Lecture notes: redesigning a minibinder against a Salibacterium salarium protein

The target is the pyridoxamine 5'-phosphate oxidase N-terminal domain-containing protein from Salibacterium salarium.

Target sequence: MANKIETSLSNELLTLLRQERYVSLSTVDHETDAPSVSAISWLYALDQDTIRFSVESRSSILDNLKKNDNLVITFIGNGSTYAISGRGVILSEEIENMPIKLALIECSVDEVKDIMFYGARMIREPEFEKMYDAEAAVKLDNQVMDAMKRASSG

Starting minibinder: HNYGGLSKAEALRLVTFKVDYFKEAVPDDKQQIKDKRAELAVAKKSADKAGSARQQRKIRNVIRSLKQQLKDDKAELADGKVMKAAIEAS

In silico complex, binder last:
């Protein structure tokens, strides 16, 4: 079967991106125009066309998006590897009432592409764990996710 | 042909897998384009002109991506068939 290319998230991918997972975020370096890649986990799909994520307020990702709003989110899931192309808008450079300084970005989905090599498929999903205090991690994660779900769209 | 350290039988198995895959991928690419063209036709009839304009732009971009994928997949199929024939003749 050929790789799928769609305009929006499928129901399967929407479900996957409503649980915290690490994804790769690609942006265009604001100084060099080269690819810039970061791993992020504070990401939530509001609907099939809209994904929100948070990064540190001092991250170069903000400078990158201010110059070129194109971004790509890449992740492993659903037996494959996917690339979501979209445009990021900074909703807030600093989310209020947070224990650390976090920015909030909203991505409008342009394209969802299965990018897997034809000769292979993914047979396990990656797992991760937080390396700091587990109780603090849960509280912080909940605060960030709540902020992403409740912020007004731009 | 001997492809690096591969025997004729090993090379034939690999290229046969490639050919079989792209034989299915090419018609699936065409079907995806057909489905997206149908989606575009529906979007053009929408009473919500602003939302429809954005949706139409997204669908056209996906069609462009699918057309490039179709072109690439056809080339992979053609290359695979040539290579398979060369291996069979060696």
């Amino acid at each position: 079967m050929a790789n799928k290319i769609e305009t929006s998230l499928s129901n399967e991918l929407l479900t996957l991106l409503r649980q915290e997972r690490y994804v790769s975020l690609s942006t265009v370096d604001h100084e060099t125009d080269a690819p810039s890649v970061s791993a992020i986990s504070w990401l939530y799909a509001l609907d099939q066309d809209t994904i929100r994520f948070s990064v540190e307020s001092r991250s170069s990702i903000l400078d990158n998006l201010k110059k070129n709003d194109n971004l790509v989110i890449t992740f492993i899931g659903n037996g494959s590897t996917y690339a979501i192309s979209g445009r990021g808008v900074i909703l807030s450079e600093e989310i209020e009432n947070m224990p650390i300084k976090l920015a909030l970005i909203e991505c409008s989905v342009d394209e969802v592409k299965d990018i897997m090599f034809y000769g292979a498929r993914m047979i396990r999903e990656p797992e991760f764990e937080k390396m700091y205090d587990a109780e603090a991690a849960v509280k912080l994660d909940n605060q960030v996710m709540d902020a992403m779900k409740r912020a007004s769209s731009g | 042909h001997n492809y690096g350290g591969l025997s004729k039988a090993e090379a034939l198995r690999l290229v046969t897998f490639k050919v079989d895959y792209f034989k299915e991928a090419v018609p699936d690419d065409k079907q995806q384009i057909k489905d997206k063209r149908a989606e575009l036709a529906v979007a053009k009839k929408s009473a919500d002109k602003a939302g429809s304009a954005r949706q139409q732009r997204k669908i056209r971009n996906v069609i462009r991506s699918l057309k490039q994928q179709l072109k690439d997949d056809k080339a992979e199929l053609a290359d695979g068939k040539v290579m398979k024939a060369a291996i069979e003749a060696s």

The structures and the effects on binding described here all come from computer prediction, so treat them as reasoned estimates, not laboratory results.

Trial 1 made one mutation to the starting design, which served as the first baseline: K58I, in the binder's second helix. The mutant was expected to be a much weaker binder, and the baseline stayed as it was. In the baseline, the K58 side chain hydrogen-bonded to the backbone of the target's T7 and V109, lay against T7 and D110, and formed a salt bridge with D49. With I58 the model could not place the complex confidently. A likely reason is that isoleucine has neither the charge nor the polar group those contacts need.

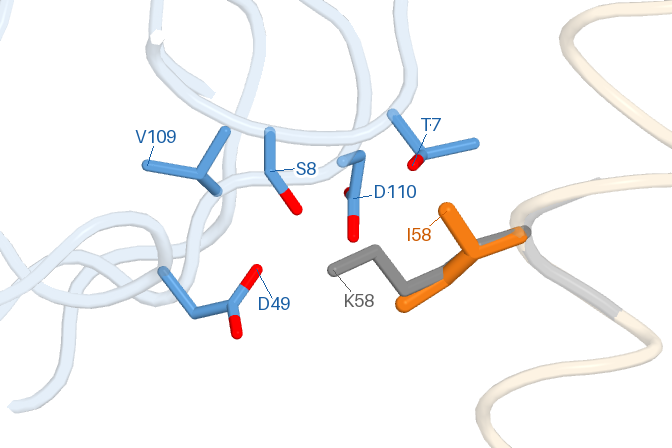
K58I, with the old lysine in gray, the new isoleucine in orange and the target's T7, S8, D49, V109 and D110 in blue; the variant is laid onto the earlier design's pose. Only one of the repeated predictions is pictured each time, with dashes for its possible hydrogen bonds; the description keeps to bonds found in a majority of the models.

Trial 2 paired I59P with D73K, both in helix 2. The modelled interaction got much weaker, and neither mutation was kept. Both original residues sat at the edge of the interface, I59 just reaching the target's T7 and D73 just reaching A2, so lost contacts explain little. The mutant again had no trustworthy placement. Proline tends to disrupt helices, which may be what hurt here, though the pairing leaves D73K's share unknown.

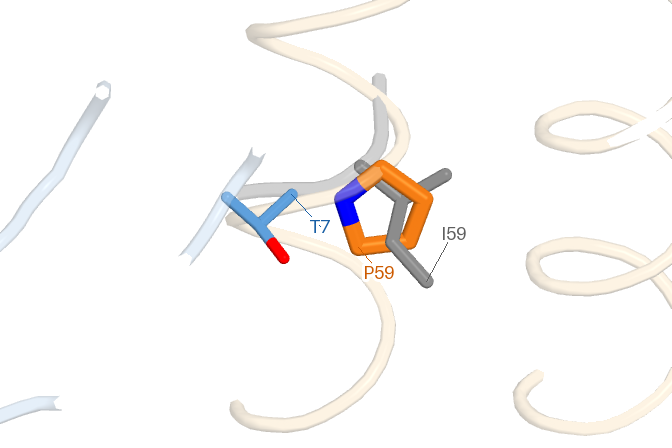
I59P near the target's T7, with the variant laid onto the earlier design's pose.

Trial 3 combined K18M and Y21E in helix 1. The pair was predicted to bind more weakly, so the baseline was unchanged. K18 had lain against the target's Y118. Y21 had touched both M1 and Y118, and its side chain had hydrogen-bonded to the backbone of M1. No reliable pose emerged for the mutant. Swapping an aromatic ring for a charged side chain beside Y118 is a plausible cause, but the two mutations were not tested apart.

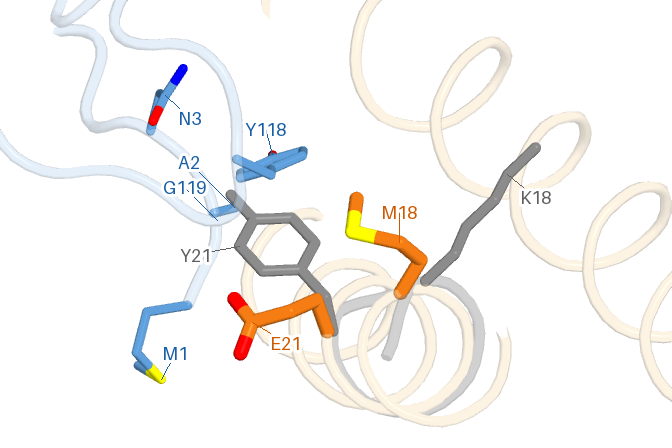
K18M and Y21E, with the target's M1, A2, N3, Y118 and G119.

Trial 4 brought together F17D, near the start of helix 1, and A47G, in the loop between the helices. This design came out ahead in the prediction and became the new baseline. The contacts do not explain why: F17 had rested on the target's Y118 and G119, D17 made no lasting contact, and position 47 touched nothing before or after. Nor can the gain be assigned to either mutation alone.

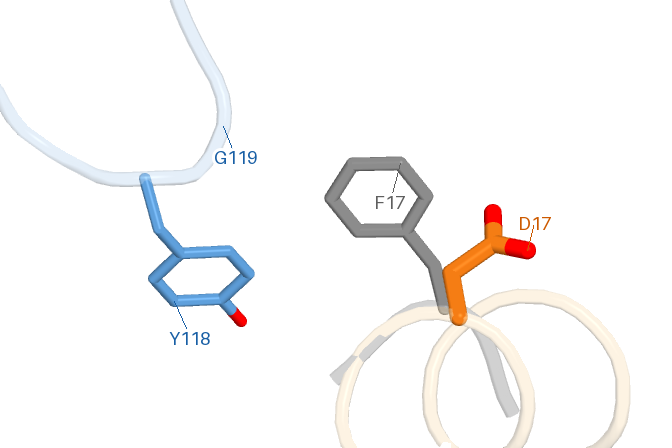
F17D, with the target's Y118 and G119.

Trial 5 was a single mutation, Q69S, in helix 2. It was expected to be a weaker binder than the baseline and was set aside. The Q69 side chain had hydrogen-bonded to the backbone of the target's N3. S69 lost that bond and only grazed I5. Serine is polar too, but shorter, and probably could not reach as far.

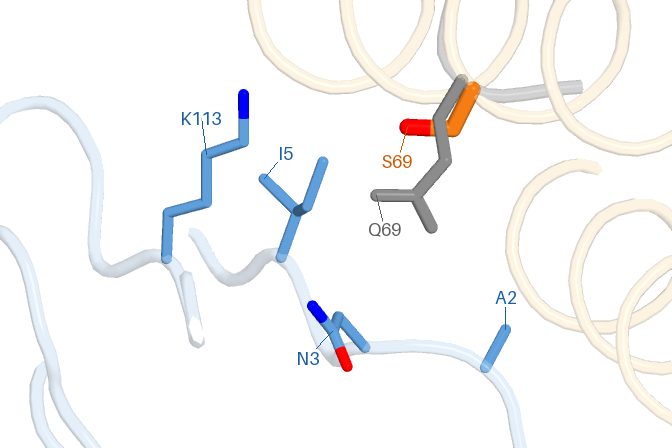
Q69S, with the target's A2, N3, I5 and K113.

Trial 6 tested K36Q with E39R, both in helix 1. The modelled interaction was about as strong as before, and the baseline was retained. K36 had formed a salt bridge with the target's E6, which Q36 replaced with a hydrogen bond to the same residue. E39 had placed a second negative charge near E6, while R39 hydrogen-bonded to T7 instead. The loss of one salt bridge and the relief of a like-charge clash may have roughly cancelled.

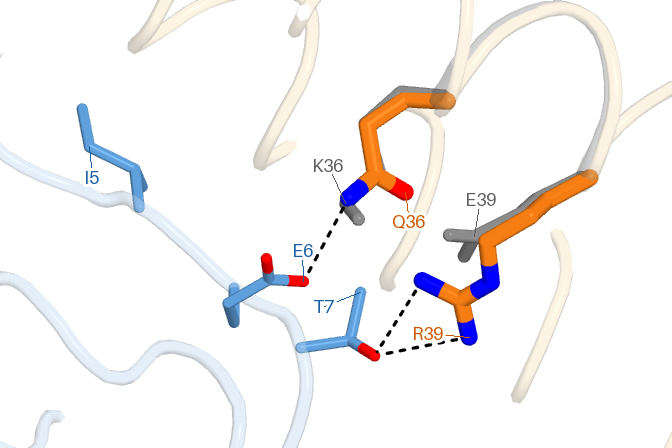
K36Q and E39R, with the target's I5, E6 and T7.

Trial 7 joined D17F, which restored the starting residue, to S65D in helix 2. The design came out behind in the prediction, and the baseline held. F17 regained its contact with the target's Y118. At position 65, serine had touched I5 and hydrogen-bonded to E111, whereas D65 put a negative charge close to the negative E111. That repulsion probably contributed, but the return of F17 may have mattered as well.

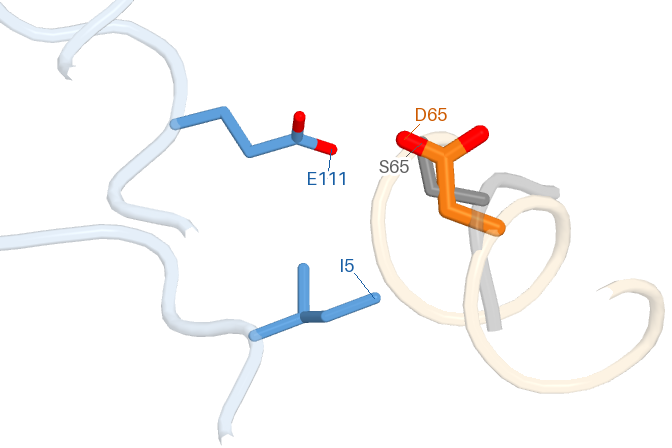
S65D, with the target's I5 and E111.

Trial 8 returned to position 58 with K58W. It was predicted to bind far more weakly than the baseline, so K58 stayed. Once more the lysine's hydrogen bonds to T7 and V109 and its salt bridge with D49 were at stake, and once more the mutant had no dependable pose. Tryptophan is large and aromatic but carries no positive charge to pair with D49, which is the likeliest difficulty.

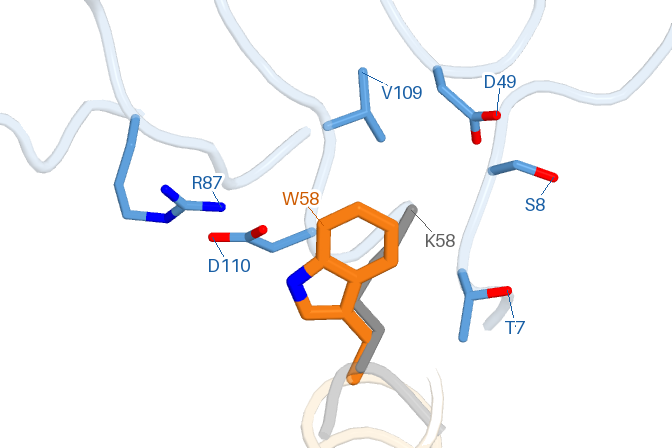
K58W, with the target's T7, S8, D49, R87, V109 and D110.

Trial 9 put Y21V and K36A together in helix 1. The modelled interaction became weaker, and the mutations were not carried forward. V21 still touched the target's Y118 but lost the hydrogen bond to the M1 backbone, and A36 lost the salt bridge with E6. Elsewhere, the binder's D28 lost its salt bridge with the target's K4. Both new side chains are smaller and nonpolar, so the missing polar contacts probably account for the drop, in shares that cannot be separated.

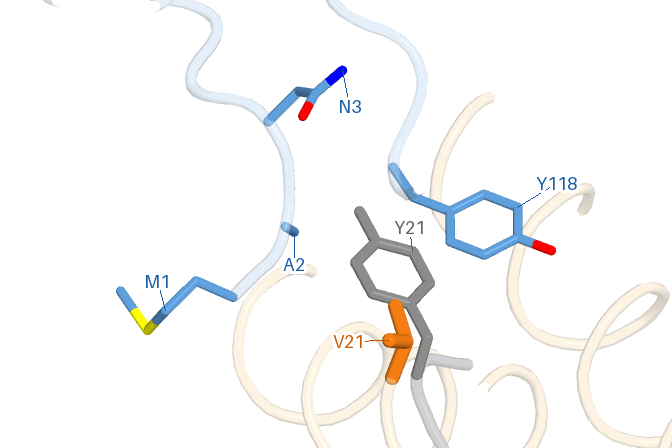
Y21V, with the target's M1, A2, N3 and Y118.

Trial 10 repeated K58I, this time on the improved baseline. The outcome was again a much weaker predicted binder, and the baseline did not move. Here the model did settle on a pose, so the change could be read directly: I58 lay against the target's D110, but the hydrogen bonds to T7 and V109 and the salt bridge with D49 were gone. The binder's V62 picked up a contact with E111, evidently too little to compensate.

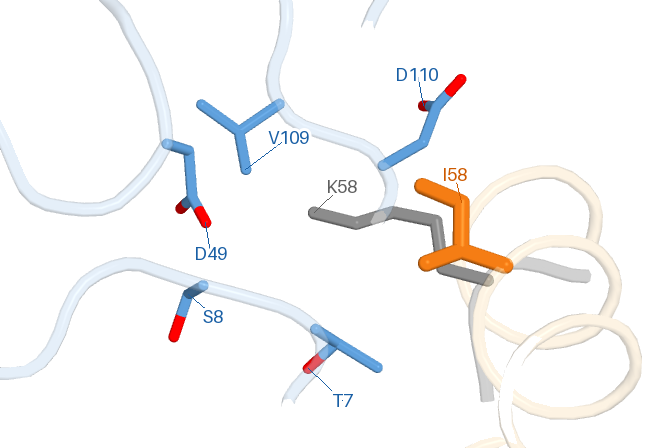
K58I on the later baseline, with the target's T7, S8, D49, V109 and D110.

Trial 11 matched Y21D with K58E. The double mutant was expected to bind far more weakly, and the baseline remained. No confident pose was found. At position 58 a positive side chain became a negative one facing the target's negative D49 and D110, so repulsion is a reasonable suspect. Y21D also removed the ring beside Y118, and the trial cannot divide the blame.

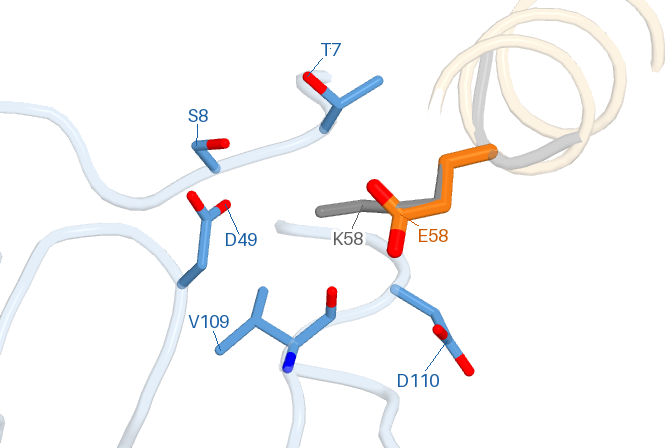
K58E, with the target's T7, S8, D49, V109 and D110; the variant is laid onto the earlier design's pose.

Trial 12 coupled V62I with D73N in helix 2. It fell well behind in the prediction, and the baseline was kept. V62 had sat against the target's I5 and T7. The larger I62 kept I5, lost T7 and touched E6 and E111, while S65 lost its contact with I5. Position 73 just reached A2 either way. The extra bulk at 62 may have disturbed the packing, though such a large drop is not fully explained.

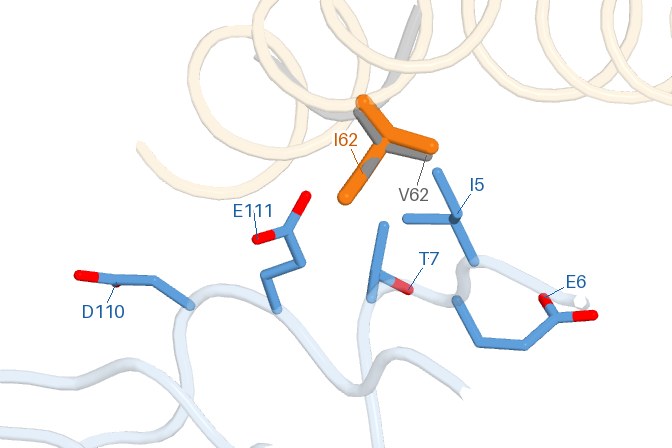
V62I, with the target's I5, E6, T7, D110 and E111.

Trial 13 was G80A alone, late in helix 2. The mutant was predicted to bind more tightly and became the new baseline. Neither residue made lasting contact with the target, so the benefit was probably indirect: alanine generally favors a helix more than glycine does. The salt bridge between the binder's D28 and the target's K4 disappeared, yet the design still improved.

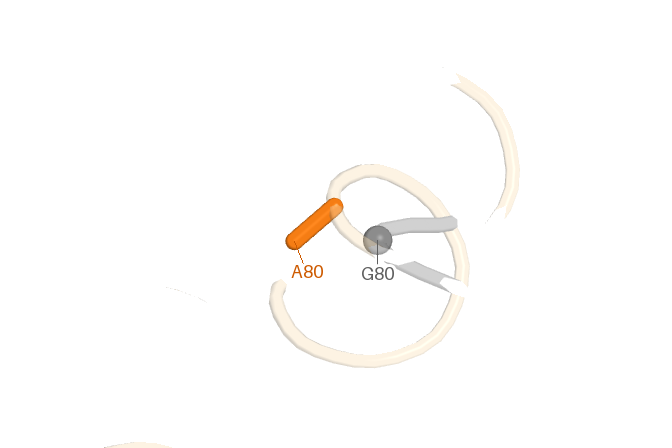
G80A, with no target residue close enough to be drawn.

Trial 14 combined E39M in helix 1 with E76Q in helix 2. The prediction barely changed, and the baseline stayed. M39 removed a negative charge from beside the target's E6 and lightly touched T7; position 76 had no lasting contact in either form. Relieving the like charges apparently brought no clear gain.

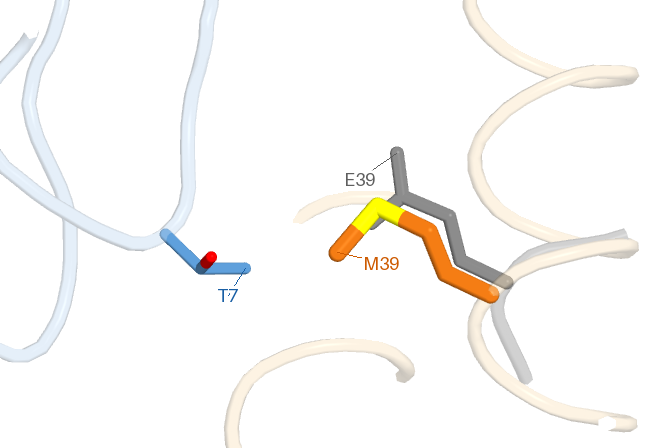
E39M, with the target's T7.

Trial 15 paired L14A in helix 1 with S65L in helix 2. The modelled interaction got stronger, and the design became the new baseline. S65 had touched the target's I5 and hydrogen-bonded to E111. L65 gave up that bond but lay against both residues, while the binder's N61 gained a hydrogen bond to E111. A14 only brushed Y118. Greater nonpolar contact with I5 is a likely source of the gain, but L14A was not tested separately.

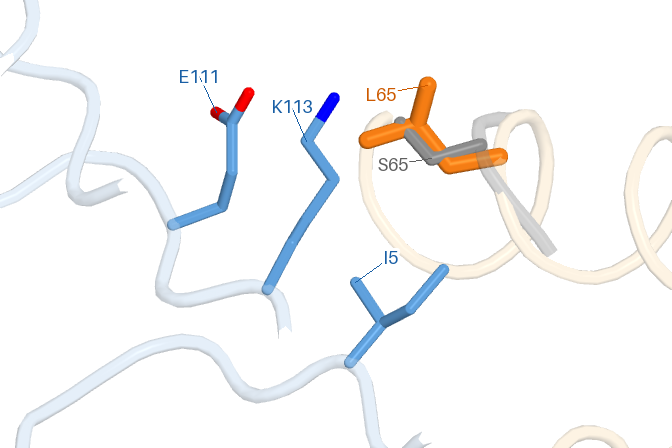
S65L, with the target's I5, E111 and K113.

That design was the best of the run, predicted to bind far more tightly than the starting one. It carries L14A, F17D, A47G, S65L and G80A.

Final design: HNYGGLSKAEALRAVTDKVDYFKEAVPDDKQQIKDKRAELAVAKKSGDKAGSARQQRKIRNVIRLLKQQLKDDKAELADAKVMKAAIEAS

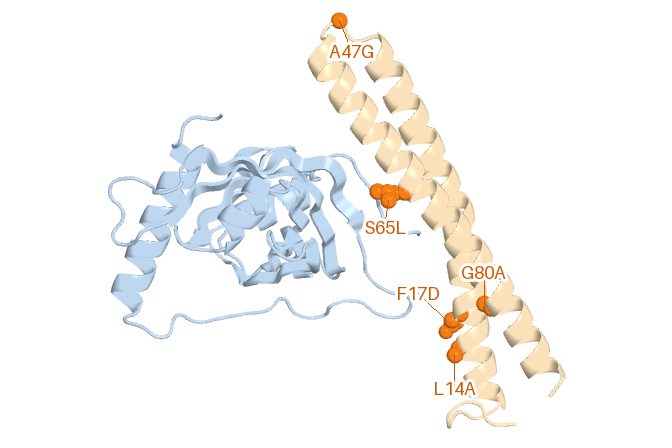
The whole final complex, with the target in pale blue, the binder in pale orange and the side chains that differ from the start as orange spheres.

What does this target want from a binder? The predictions favor a long, positively charged side chain at position 58, where lysine reaches T7, V109, D110 and D49; isoleucine, tryptophan and, in a pair, glutamate all did far worse. They favor glutamine over the shorter serine at 69, to reach the N3 backbone. Tyrosine looks best at 21, beside M1 and Y118, although each replacement there came with another mutation. Position 36 seems to need a side chain that can bond to E6: glutamine was tolerated in a pair, while alanine was in a losing one. Position 39 is permissive.

Against I5, valine at 62 and leucine at 65 are favored, with the doubt that paired mutations bring. The patterns to avoid are a negative charge at 65 near E111, extra bulk at 62 and proline within helix 2. Two gains lay outside the main contacts: alanine at 80, tested alone, and aspartate at 17, seen only in pairs. F22, A25, D28, Q32 and L66 also touch the target in the final model, but none was mutated, so their importance remains open.